# Editing a minibinder against a Bacillota arsenite methyltransferase

Target sequence: MNINYDKYIKVENDIYKGVEKISVPSSTDIGNEQLDKGLDWLCENTDKLLDFGCGSGSMLFSCALRGVKELIGIDMSDEGIKLCNNRAKLMKLGSYKFIQGTVNELNLIEDNSIDGAILSNVIDNIAPNDSMEVLKQIRRIVKKSGKILIKLNPYIKEDQIKEYNIKTIEGNLLDDGLLLWNQTTEEWRTLLLQYFNEKEYVDVYFKEYDQYNRMFLMINE

Starting binder: MKNKDINKELQKELDKVVKKMRKAMKKSSPEEYEKPAKELYEELLKIFKAIFKAAKEKPSKFTAVRRLADHFQEEARDVLDEIKKELKKKK

This is the structural model for those sequences.
């Protein structure tokens, strides 16, 4: 099934468009202890890191402050990438490359060439076929024993889909203002284990929203 | 209130707060904007709680609202961290 991403790219662009005040992090504190621990693990002994779906670059900038030297970001949002480049000019650490693109732009990265990758709220926010292609490409480009941090939006139950009038595109593919491939934690684990080995799973609690995200710390084979 | 109207109204309020913080930082010494920065951060927290409550009570774009809120929370944290760092340089 082919999904036209224009609508969702516009949602992302509207978030980043017109940001005149440009700021960058000055500490590793990402604002969540469990996510900070995941990033500490990811960045340990990591020199070259990819964030696929990097948005405005915040996770990569945090990783640069944790000692990562080469940072690659890819995002479909051209306004997000523009913001990334402007923010990178303010960073005192790290060497950055930001690419406006899709899963297709992962082809620009050589086999076994990066130490780790971030997939934060991205593989459940694109079409399933594209998500599986991302996983295939991440497995190709990340070195053996390389580290992959995957974070997912929460699962939405059937009664919540109905109660909140969340649009179903087909099956478990939803439009909840953004595209959402709505799989249970076990369904995601089963899929991810086809590509990577699981080191740890964390229910990441965001008290600001009283909401969990689902984080898989994975190791490439 | 419709999710579209909530998102638009909230984005406008967050933009106002961020703009105020930026202006204060440009013209003020660090000790002059520590209290205003804390007050603006607390205002941002109230806005985030309102977004979250609205999203839970009548969500039709819950994932998109969360993405917007995440962005503005990151921006506010970065600004506050910058202020804290400038204050440490003074002492």
């Amino acid at each position: 099934m082919n999904i036209n991403y224009d609508k969702y790219i516009k949602v992302e662009n509207d978030i980043y468009k017109g940001v005149e005040k440009i700021s960058v992090p000055s500490s590793t504190d990402i604002g969540n202890e469990q996510l900070d621990k995941g990033l500490d693990w990811l960045c340990e002994n990591t020199d070259k890191l990819l964030d696929f779906g990097c948005g405005s670059g915040s996770m990569l900038f945090s990783c640069a402050l944790r000692g990562v030297k080469e940072l690659i970001g890819i995002d479909m949002s051209d306004e997000g990438i523009k913001l990334c480049n402007n923010r990178a000019k303010l960073m005192k650490l790290g060497s950055y490359k930001f690419i406006q693109g899709t899963v297709n732009e992962l082809n620009l990265i050589e086999d076994n060439s990066i130490d780790g990758a971030i997939l934060s709220n991205v593989i459940d926010n694109i079409a399933p076929n594209d998500s599986m292609e991302v996983l295939k490409q991440i497995r190709r480009i990340v070195k053996k024993s390389g580290k992959i941090l995957i974070k997912l939006n929460p699962y939405i139950k059937e009664d919540q889909i109905k109660e909140y009038n969340i649009k179903t595109i087909e099956g478990n593919l939803l439009d909840d203002g953004l595209l959402l491939w709505n799989q249970t934690t076990e369904e995601w684990r089963t899929l991810l284990l086809q590509y990577f080995n699981e080191k740890e799973y964390v229910d990441v609690y965001f008290k600001e929203y009283d909401q969990y995200n689902r984080m898989f710390l994975m190791i490439n084979e | 209130m419709k999710n579209k109207d909530i998102n638009k109204e909230l984005q406008k309020e967050l933009d106002k707060v961020v703009k105020k913080m930026r202006k204060a930082m440009k013209k003020s010494s660090p000790e002059e904007y520590e209290k205003p920065a804390k007050e603006l951060y607390e205002e941002l927290l109230k806005i985030f709680k309102a977004i979250f409550k609205a999203a839970k009570e009548k969500p039709s774009k819950f994932t998109a609202v969360r993405r917007l809120a995440d962005h503005f929370q990151e921006e506010a944290r970065d600004v506050l961290d910058e202020i804290k760092k400038e204050l440490k340089k003074k002492k």

All structures and binding effects described here came from computation, and none from measurement.

## Trial 1: Ala69Ile, Gln73Met, Lys85Asp

With isoleucine in place of Ala69, methionine in place of Gln73 and aspartate in place of Lys85, all on helix 3, the binder was predicted to far outperform the start. It became the template, the best design so far and the basis for further edits. The larger Ile69 extended its packing from target Tyr209 to Glu208, while Met73 gave up hydrogen bonds to both. Asp85 hydrogen-bonded to target Ser26, which lysine had only grazed. Either new contact may have helped.

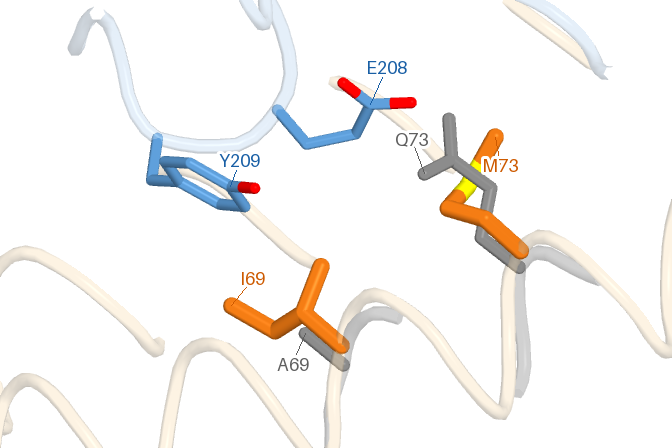
Methionine in place of Gln73 and isoleucine in place of Ala69, with old side chains gray, new ones orange, and target Glu208 and Tyr209 blue. These views use one predicted model apiece and draw its polar contacts as dashes; the discussion ignores those that don't recur across predictions.

## Trial 2: Phe62Arg, His71Asp, Glu74Ser

Introduced into helix 3, arginine in place of Phe62, aspartate in place of His71 and serine in place of Glu74 severely compromised predicted affinity. No reliable pose emerged. The original rings had rested on target Tyr164, Ile166, Ile15 and Tyr16, surfaces probably ill suited to charges, and Glu74 had hydrogen-bonded to target Ser58.

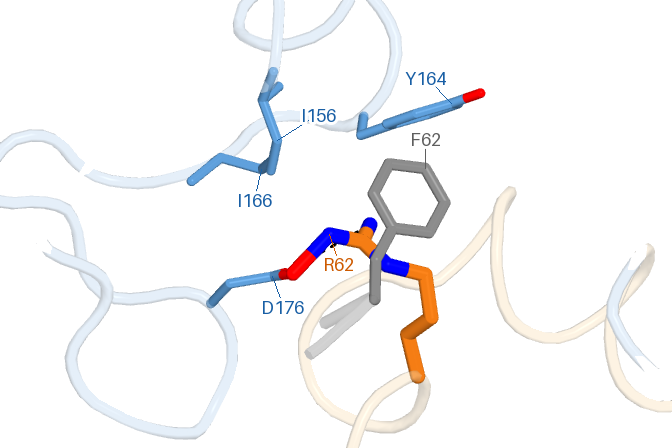
Arginine in place of Phe62, near target Tyr164, Ile166 and Asp176.

## Trial 3: Lys61Ala, Arg66Asn

Swapping in alanine in place of Lys61 and asparagine in place of Arg66 left a weaker predicted binder. Ala61, in the loop before helix 3, only skimmed target Gly177. Asn66 kept target Tyr209 and Gln211 but lost Asn153 and Pro154, presumably for lack of reach.

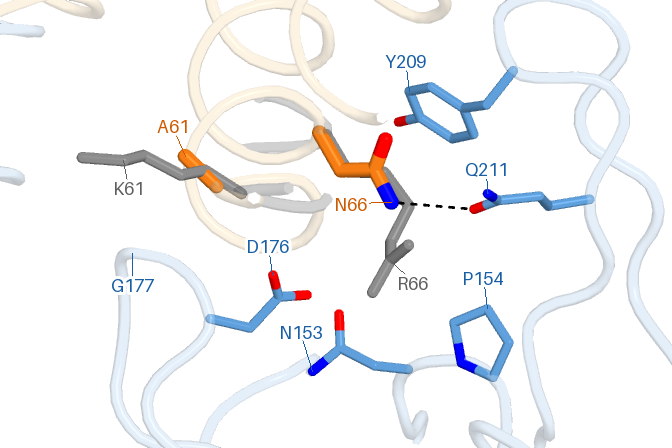
Asparagine in place of Arg66 and alanine in place of Lys61, near target Pro154, Gly177 and Tyr209.

## Trial 4: Lys49Ser, Ser60Ala

Serine in place of Lys49 and alanine in place of Ser60 far outperformed the template in the predictions, and both were carried forward. On helix 2, the small serine settled against target Glu208, and nearby binder Glu42 gained a salt bridge with target Lys207. In the loop, Ala60 kept the backbone hydrogen bond to target Tyr164 and added nonpolar contact with Ile166.

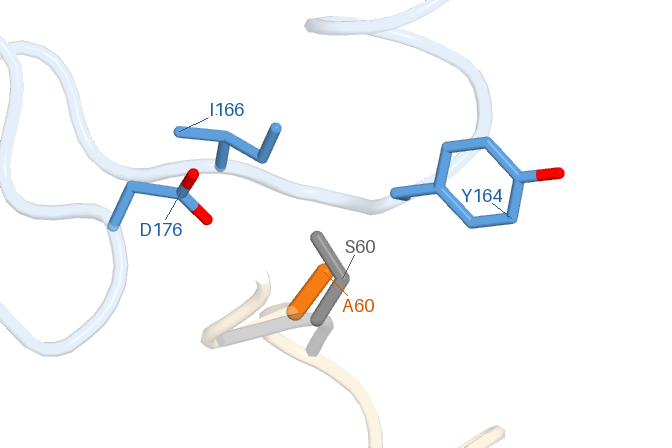
Alanine in place of Ser60, near target Tyr164 and Ile166.

## Trial 5: Arg22Asp, Glu42Asn, Arg66Tyr

Aspartate in place of Arg22, asparagine in place of Glu42 and tyrosine in place of Arg66 gave a much poorer predicted affinity. Position 22, on helix 1, made no lasting contact either way. Neutral Asn42 lost the salt bridge to target Lys207, while Tyr66 lost target Pro154 and the hydrogen bonds to Tyr209 and Gln211.

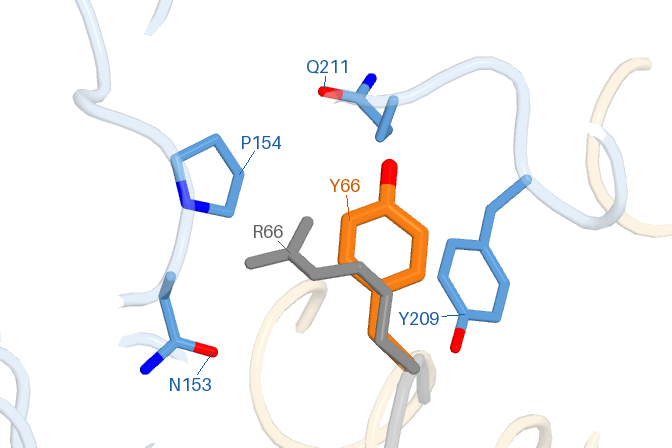
Tyrosine in place of Arg66, near target Pro154, Tyr209 and Gln211.

## Trial 6: Ala60Val, Arg66Leu, Arg67Leu, Asp70Gln

With valine in place of Ala60, leucines in place of Arg66 and Arg67, and glutamine in place of Asp70, the binder ended up far weaker in the model. It could not be placed with confidence. Leucine side chains can form neither Arg66's hydrogen bonds nor Arg67's salt bridge to target Glu12, a plausible cause among four simultaneous edits.

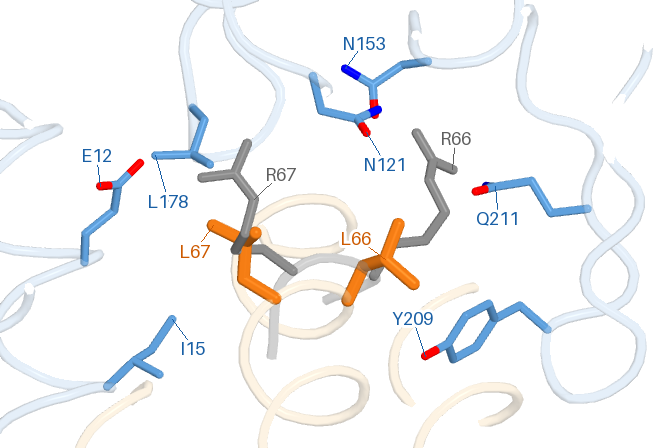
Leucines in place of Arg66 and Arg67, near target Glu12, Ile15 and Gln211.

## Trial 7: Arg22Glu, Ile69Val, Arg77Lys, Asp78Glu

Glutamate in place of Arg22, valine in place of Ile69, lysine in place of Arg77 and glutamate in place of Asp78 were predicted to underperform the template badly. The shorter Val69 lost target Tyr209. Further along helix 3, Lys77 traded a hydrogen bond to the target's Ile30 backbone for a salt bridge with Asp29. Glu78 kept its salt bridge to target Arg87 and Glu22 stayed clear, making the first two changes likelier causes.

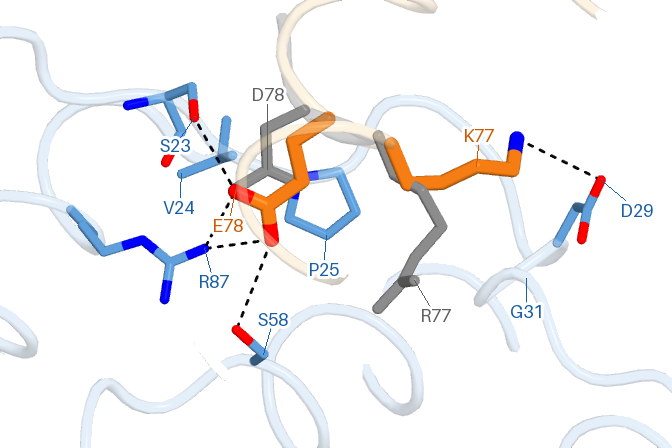
Glutamate in place of Asp78 and lysine in place of Arg77, near target Asp29 and Arg87.

## Trial 8: Lys58Ile, Lys61Arg, Asp81Glu

Introducing isoleucine in place of Lys58, arginine in place of Lys61 and glutamate in place of Asp81 cut predicted affinity sharply. Arg61 still touched target Gly177, and Glu81 still hydrogen-bonded to target Ser26 and Ser27. The clearest loss was in the binder's loop, where Lys58 had bonded to the target's Glu163 backbone and lain against Tyr164. Isoleucine did neither.

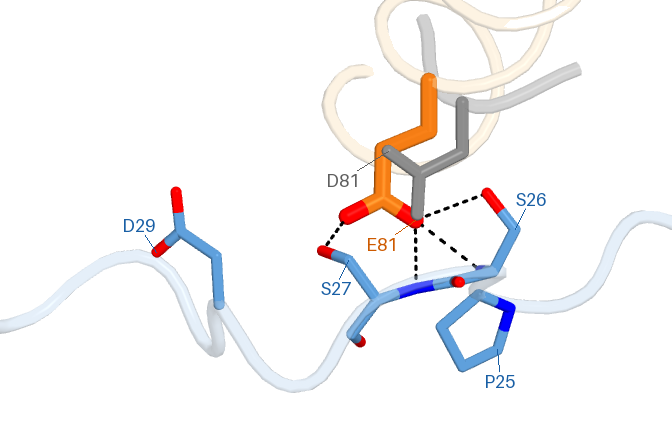
Glutamate in place of Asp81, near target Ser26 and Ser27.

## Trial 9: Lys58Glu, Arg66Lys, Arg77Lys

Swapping in glutamate in place of Lys58 and lysines in place of Arg66 and Arg77 produced a much weaker predicted binder. Glu58 disengaged, and binder Ala60 lost its backbone bond to target Tyr164. Despite keeping their charge, Lys66 lost target Pro154 and Lys77 lost target Ile30, suggesting that arginine's shape mattered.

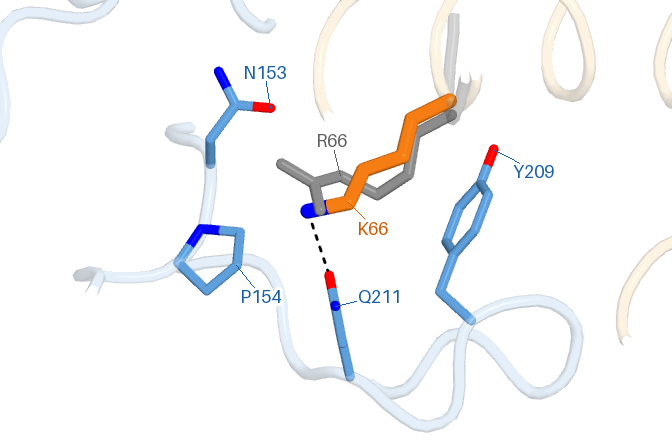
Lysine in place of Arg66, near target Pro154, Tyr209 and Gln211.

## Trial 10: Arg66Tyr, Leu68Val

Tyrosine in place of Arg66 and valine in place of Leu68 fell far below the template in predicted binding. Val68 still packed against target Ile15. Tyr66 hydrogen-bonded to target Gln211 this time but again missed Pro154, and helix 2 lost several contacts.

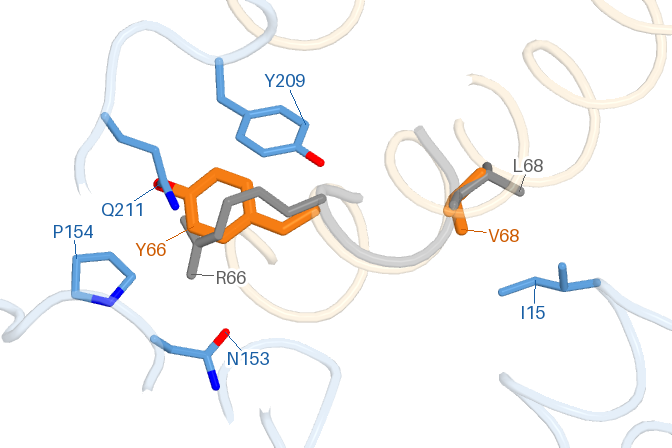
Tyrosine in place of Arg66 and valine in place of Leu68, near target Ile15, Pro154 and Gln211.

## Trial 11: Phe48Asp, Ala60Lys, Thr63Arg

Aspartate in place of Phe48, lysine in place of Ala60 and arginine in place of Thr63 greatly compromised computed affinity. At the start of helix 3, arginine gained a salt bridge to target Asp176 but lost threonine's hydrogen bonds to it. Lys60's backbone switched from target Tyr164 to Gly177. Position 48 hardly met the target, though a charge there may have unsettled the binder's fold.

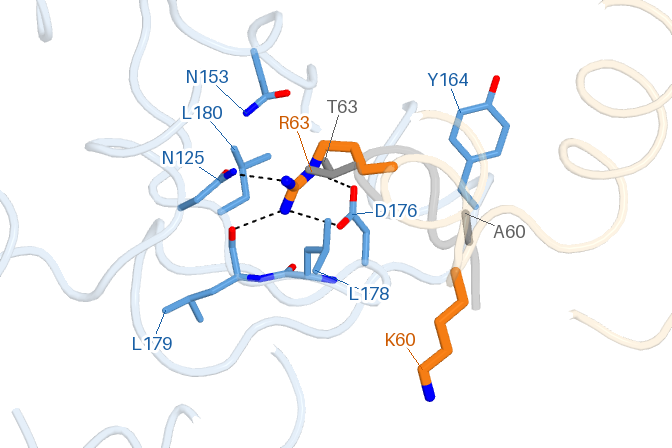
Arginine in place of Thr63 and lysine in place of Ala60, near target Tyr164, Asp176 and Leu178.

## Trial 12: Lys58Ala, Leu68Val, Glu74Lys

With alanine in place of Lys58, valine in place of Leu68 and lysine in place of Glu74, the binder came out far weaker in the predictions. Ala58 lost its hold on the target, while Val68 kept target Ile15. Lys74, unable to accept hydrogen bonds as a carboxylate does, lost those to target Ser56 and Ser58.

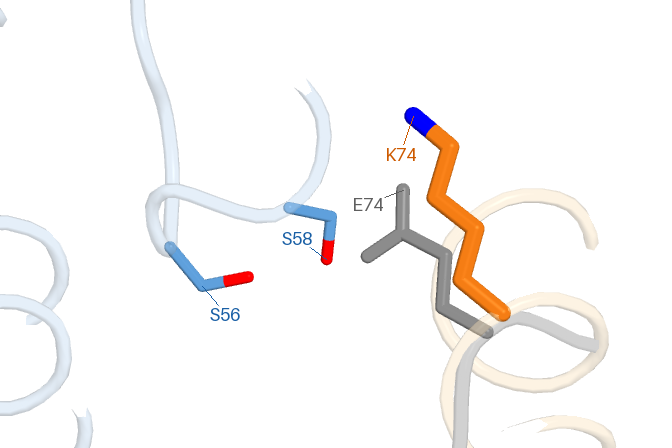
Lysine in place of Glu74, near target Ser56 and Ser58.

## Trial 13: Leu45Val, Lys58Thr, Thr63Ile

Valine in place of Leu45, threonine in place of Lys58 and isoleucine in place of Thr63 were predicted to trail the template by far. Val45 kept touching target Glu208, but Thr58 disengaged. Ile63, lacking a hydroxyl, lost the side-chain bond to target Asp176, and binder Ala60 and Ala64 lost backbone bonds, suggesting a loosened loop.

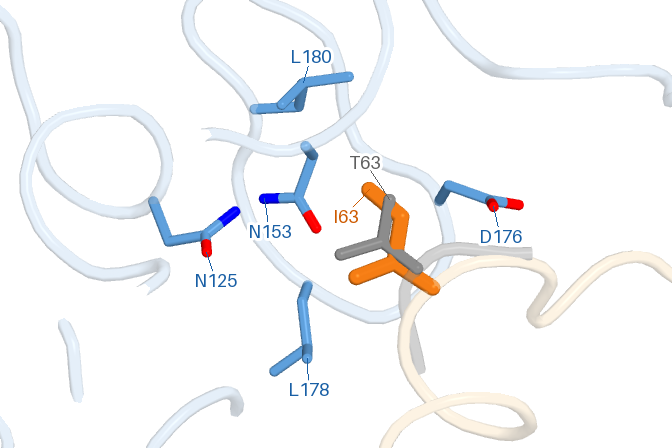
Isoleucine in place of Thr63, near target Asp176, Leu178 and Leu180.

## Trial 14: Asn3Leu, Asn7Lys, Arg67Lys, Asp81Glu

Introduced together, leucine in place of Asn3, lysines in place of Asn7 and Arg67, and glutamate in place of Asp81 improved predicted affinity, making this the template. On helix 1, Leu3 only brushed target Val11, but the long Lys7 reached the target backbone at Asp14 and Lys17, a plausible gain. Lys67 kept the salt bridge to target Glu12 while losing bonds to Asn121 and Asn125. Glu81 held target Ser26 and Ser27 despite nearing the like-charged Asp29.

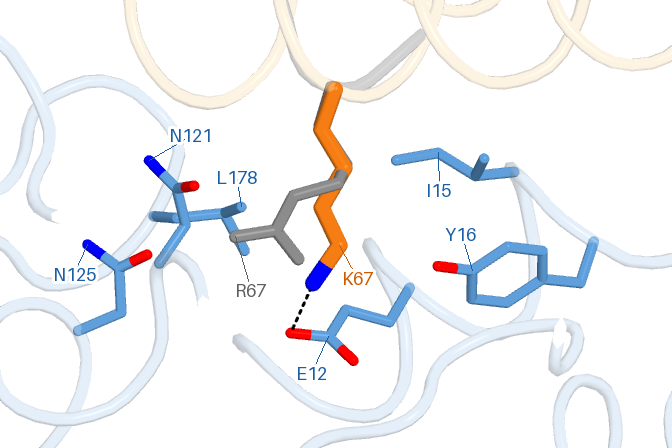
Lysine in place of Arg67, near target Glu12, Ile15 and Leu178.

## Trial 15: Lys56Arg, Phe62Trp, Leu68Ser, Asp78Asn

Swapping in arginine in place of Lys56, tryptophan in place of Phe62, serine in place of Leu68 and asparagine in place of Asp78 weakened predicted binding. Arg56 added a hydrogen bond to target Tyr164, and Trp62 reached target Ile156 and Gln160 but lost its backbone bond to Asp176. Ser68 offered target Ile15 a more polar partner, and neutral Asn78 lost the salt bridge to target Arg87.

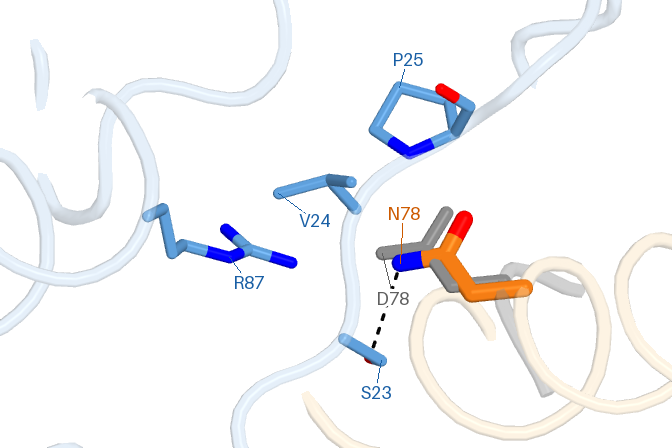
Asparagine in place of Asp78, near target Ser23 and Arg87.

## Trial 16: Ala60Phe, His71Trp

Phenylalanine in place of Ala60 and tryptophan in place of His71 underperformed the template in the model. Phe60 kept alanine's contacts, and Trp71 spread onto target Val19, Ser56, Leu83 and Arg87. Binder Glu81, however, lost its bonds to the target backbone, so the added bulk may have shifted helix 3.

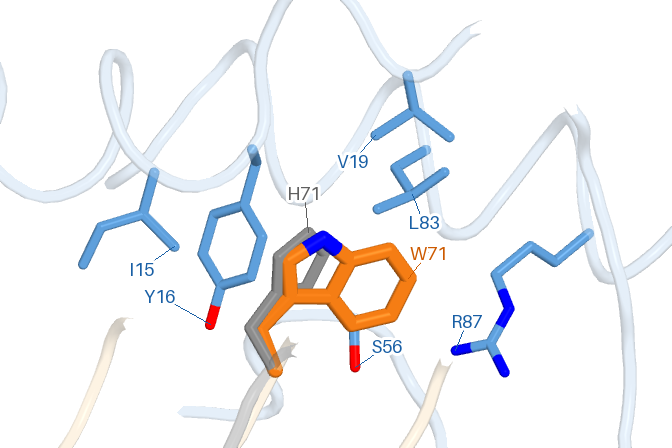
Tryptophan in place of His71, near target Ile15, Tyr16, Val19 and Leu83.

## Trial 17: Ile6Val, Arg66Leu

Valine in place of Ile6 and leucine in place of Arg66 lowered predicted affinity greatly. Position 6 had no lasting target contact either way, pointing to Leu66 as the likely cause. It still packed against target Tyr209 but lost Pro154 and the hydrogen bonds to Asn153, Tyr209 and Gln211.

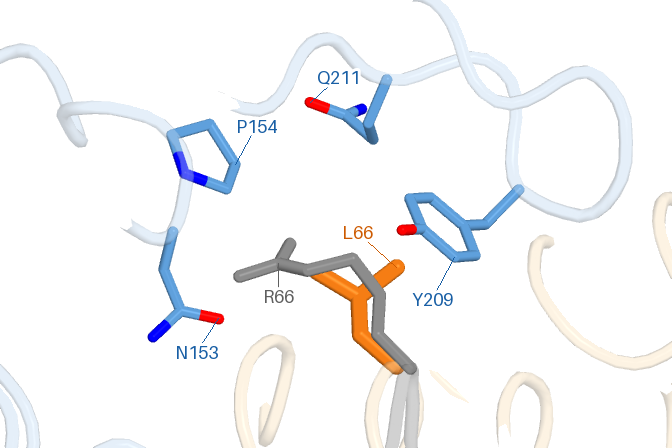
Leucine in place of Arg66, near target Asn153, Pro154, Tyr209 and Gln211.

## What this target wants from a binder

The best design came from trial 14, retained the edits of trials 1 and 4, and was predicted to bind far better than the start.

Final binder: MKLKDIKKELQKELDKVVKKMRKAMKKSSPEEYEKPAKELYEELLKIFSAIFKAAKEKPAKFTAVRKLIDHFMEEARDVLEEIKDELKKKK

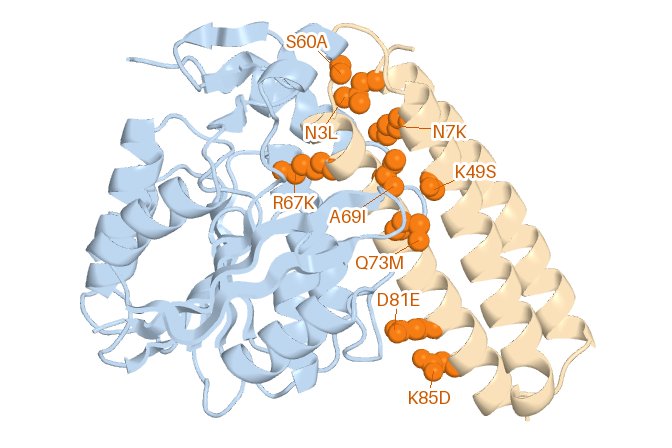
The final complex, target pale blue and binder pale orange, with side chains that differ from the start as orange spheres.

Because edits came in groups, preferences at single positions remain inferences. The predictions most consistently favored binder Arg66, spanning target Asn153, Pro154, Tyr209 and Gln211, and Lys58, reaching target Glu163 and Tyr164. They also favored threonine's hydroxyl at 63 for target Asp176, small residues at 49 and 60, isoleucine at 69 against target Tyr209, and moderately sized rings at 62 and 71.

Among charged positions, they favored lysine at 7, a positive residue at 67 for target Glu12, and arginine at 77 for the target's Ile30 backbone. Carboxylates suited 42 and 78, facing target Lys207 and Arg87, and 74, 81 and 85, facing target serines. They disfavored replacing Arg66 or Lys58, removing those carboxylates, and adding bulk at 60, 63 or 71, even where it made new contacts.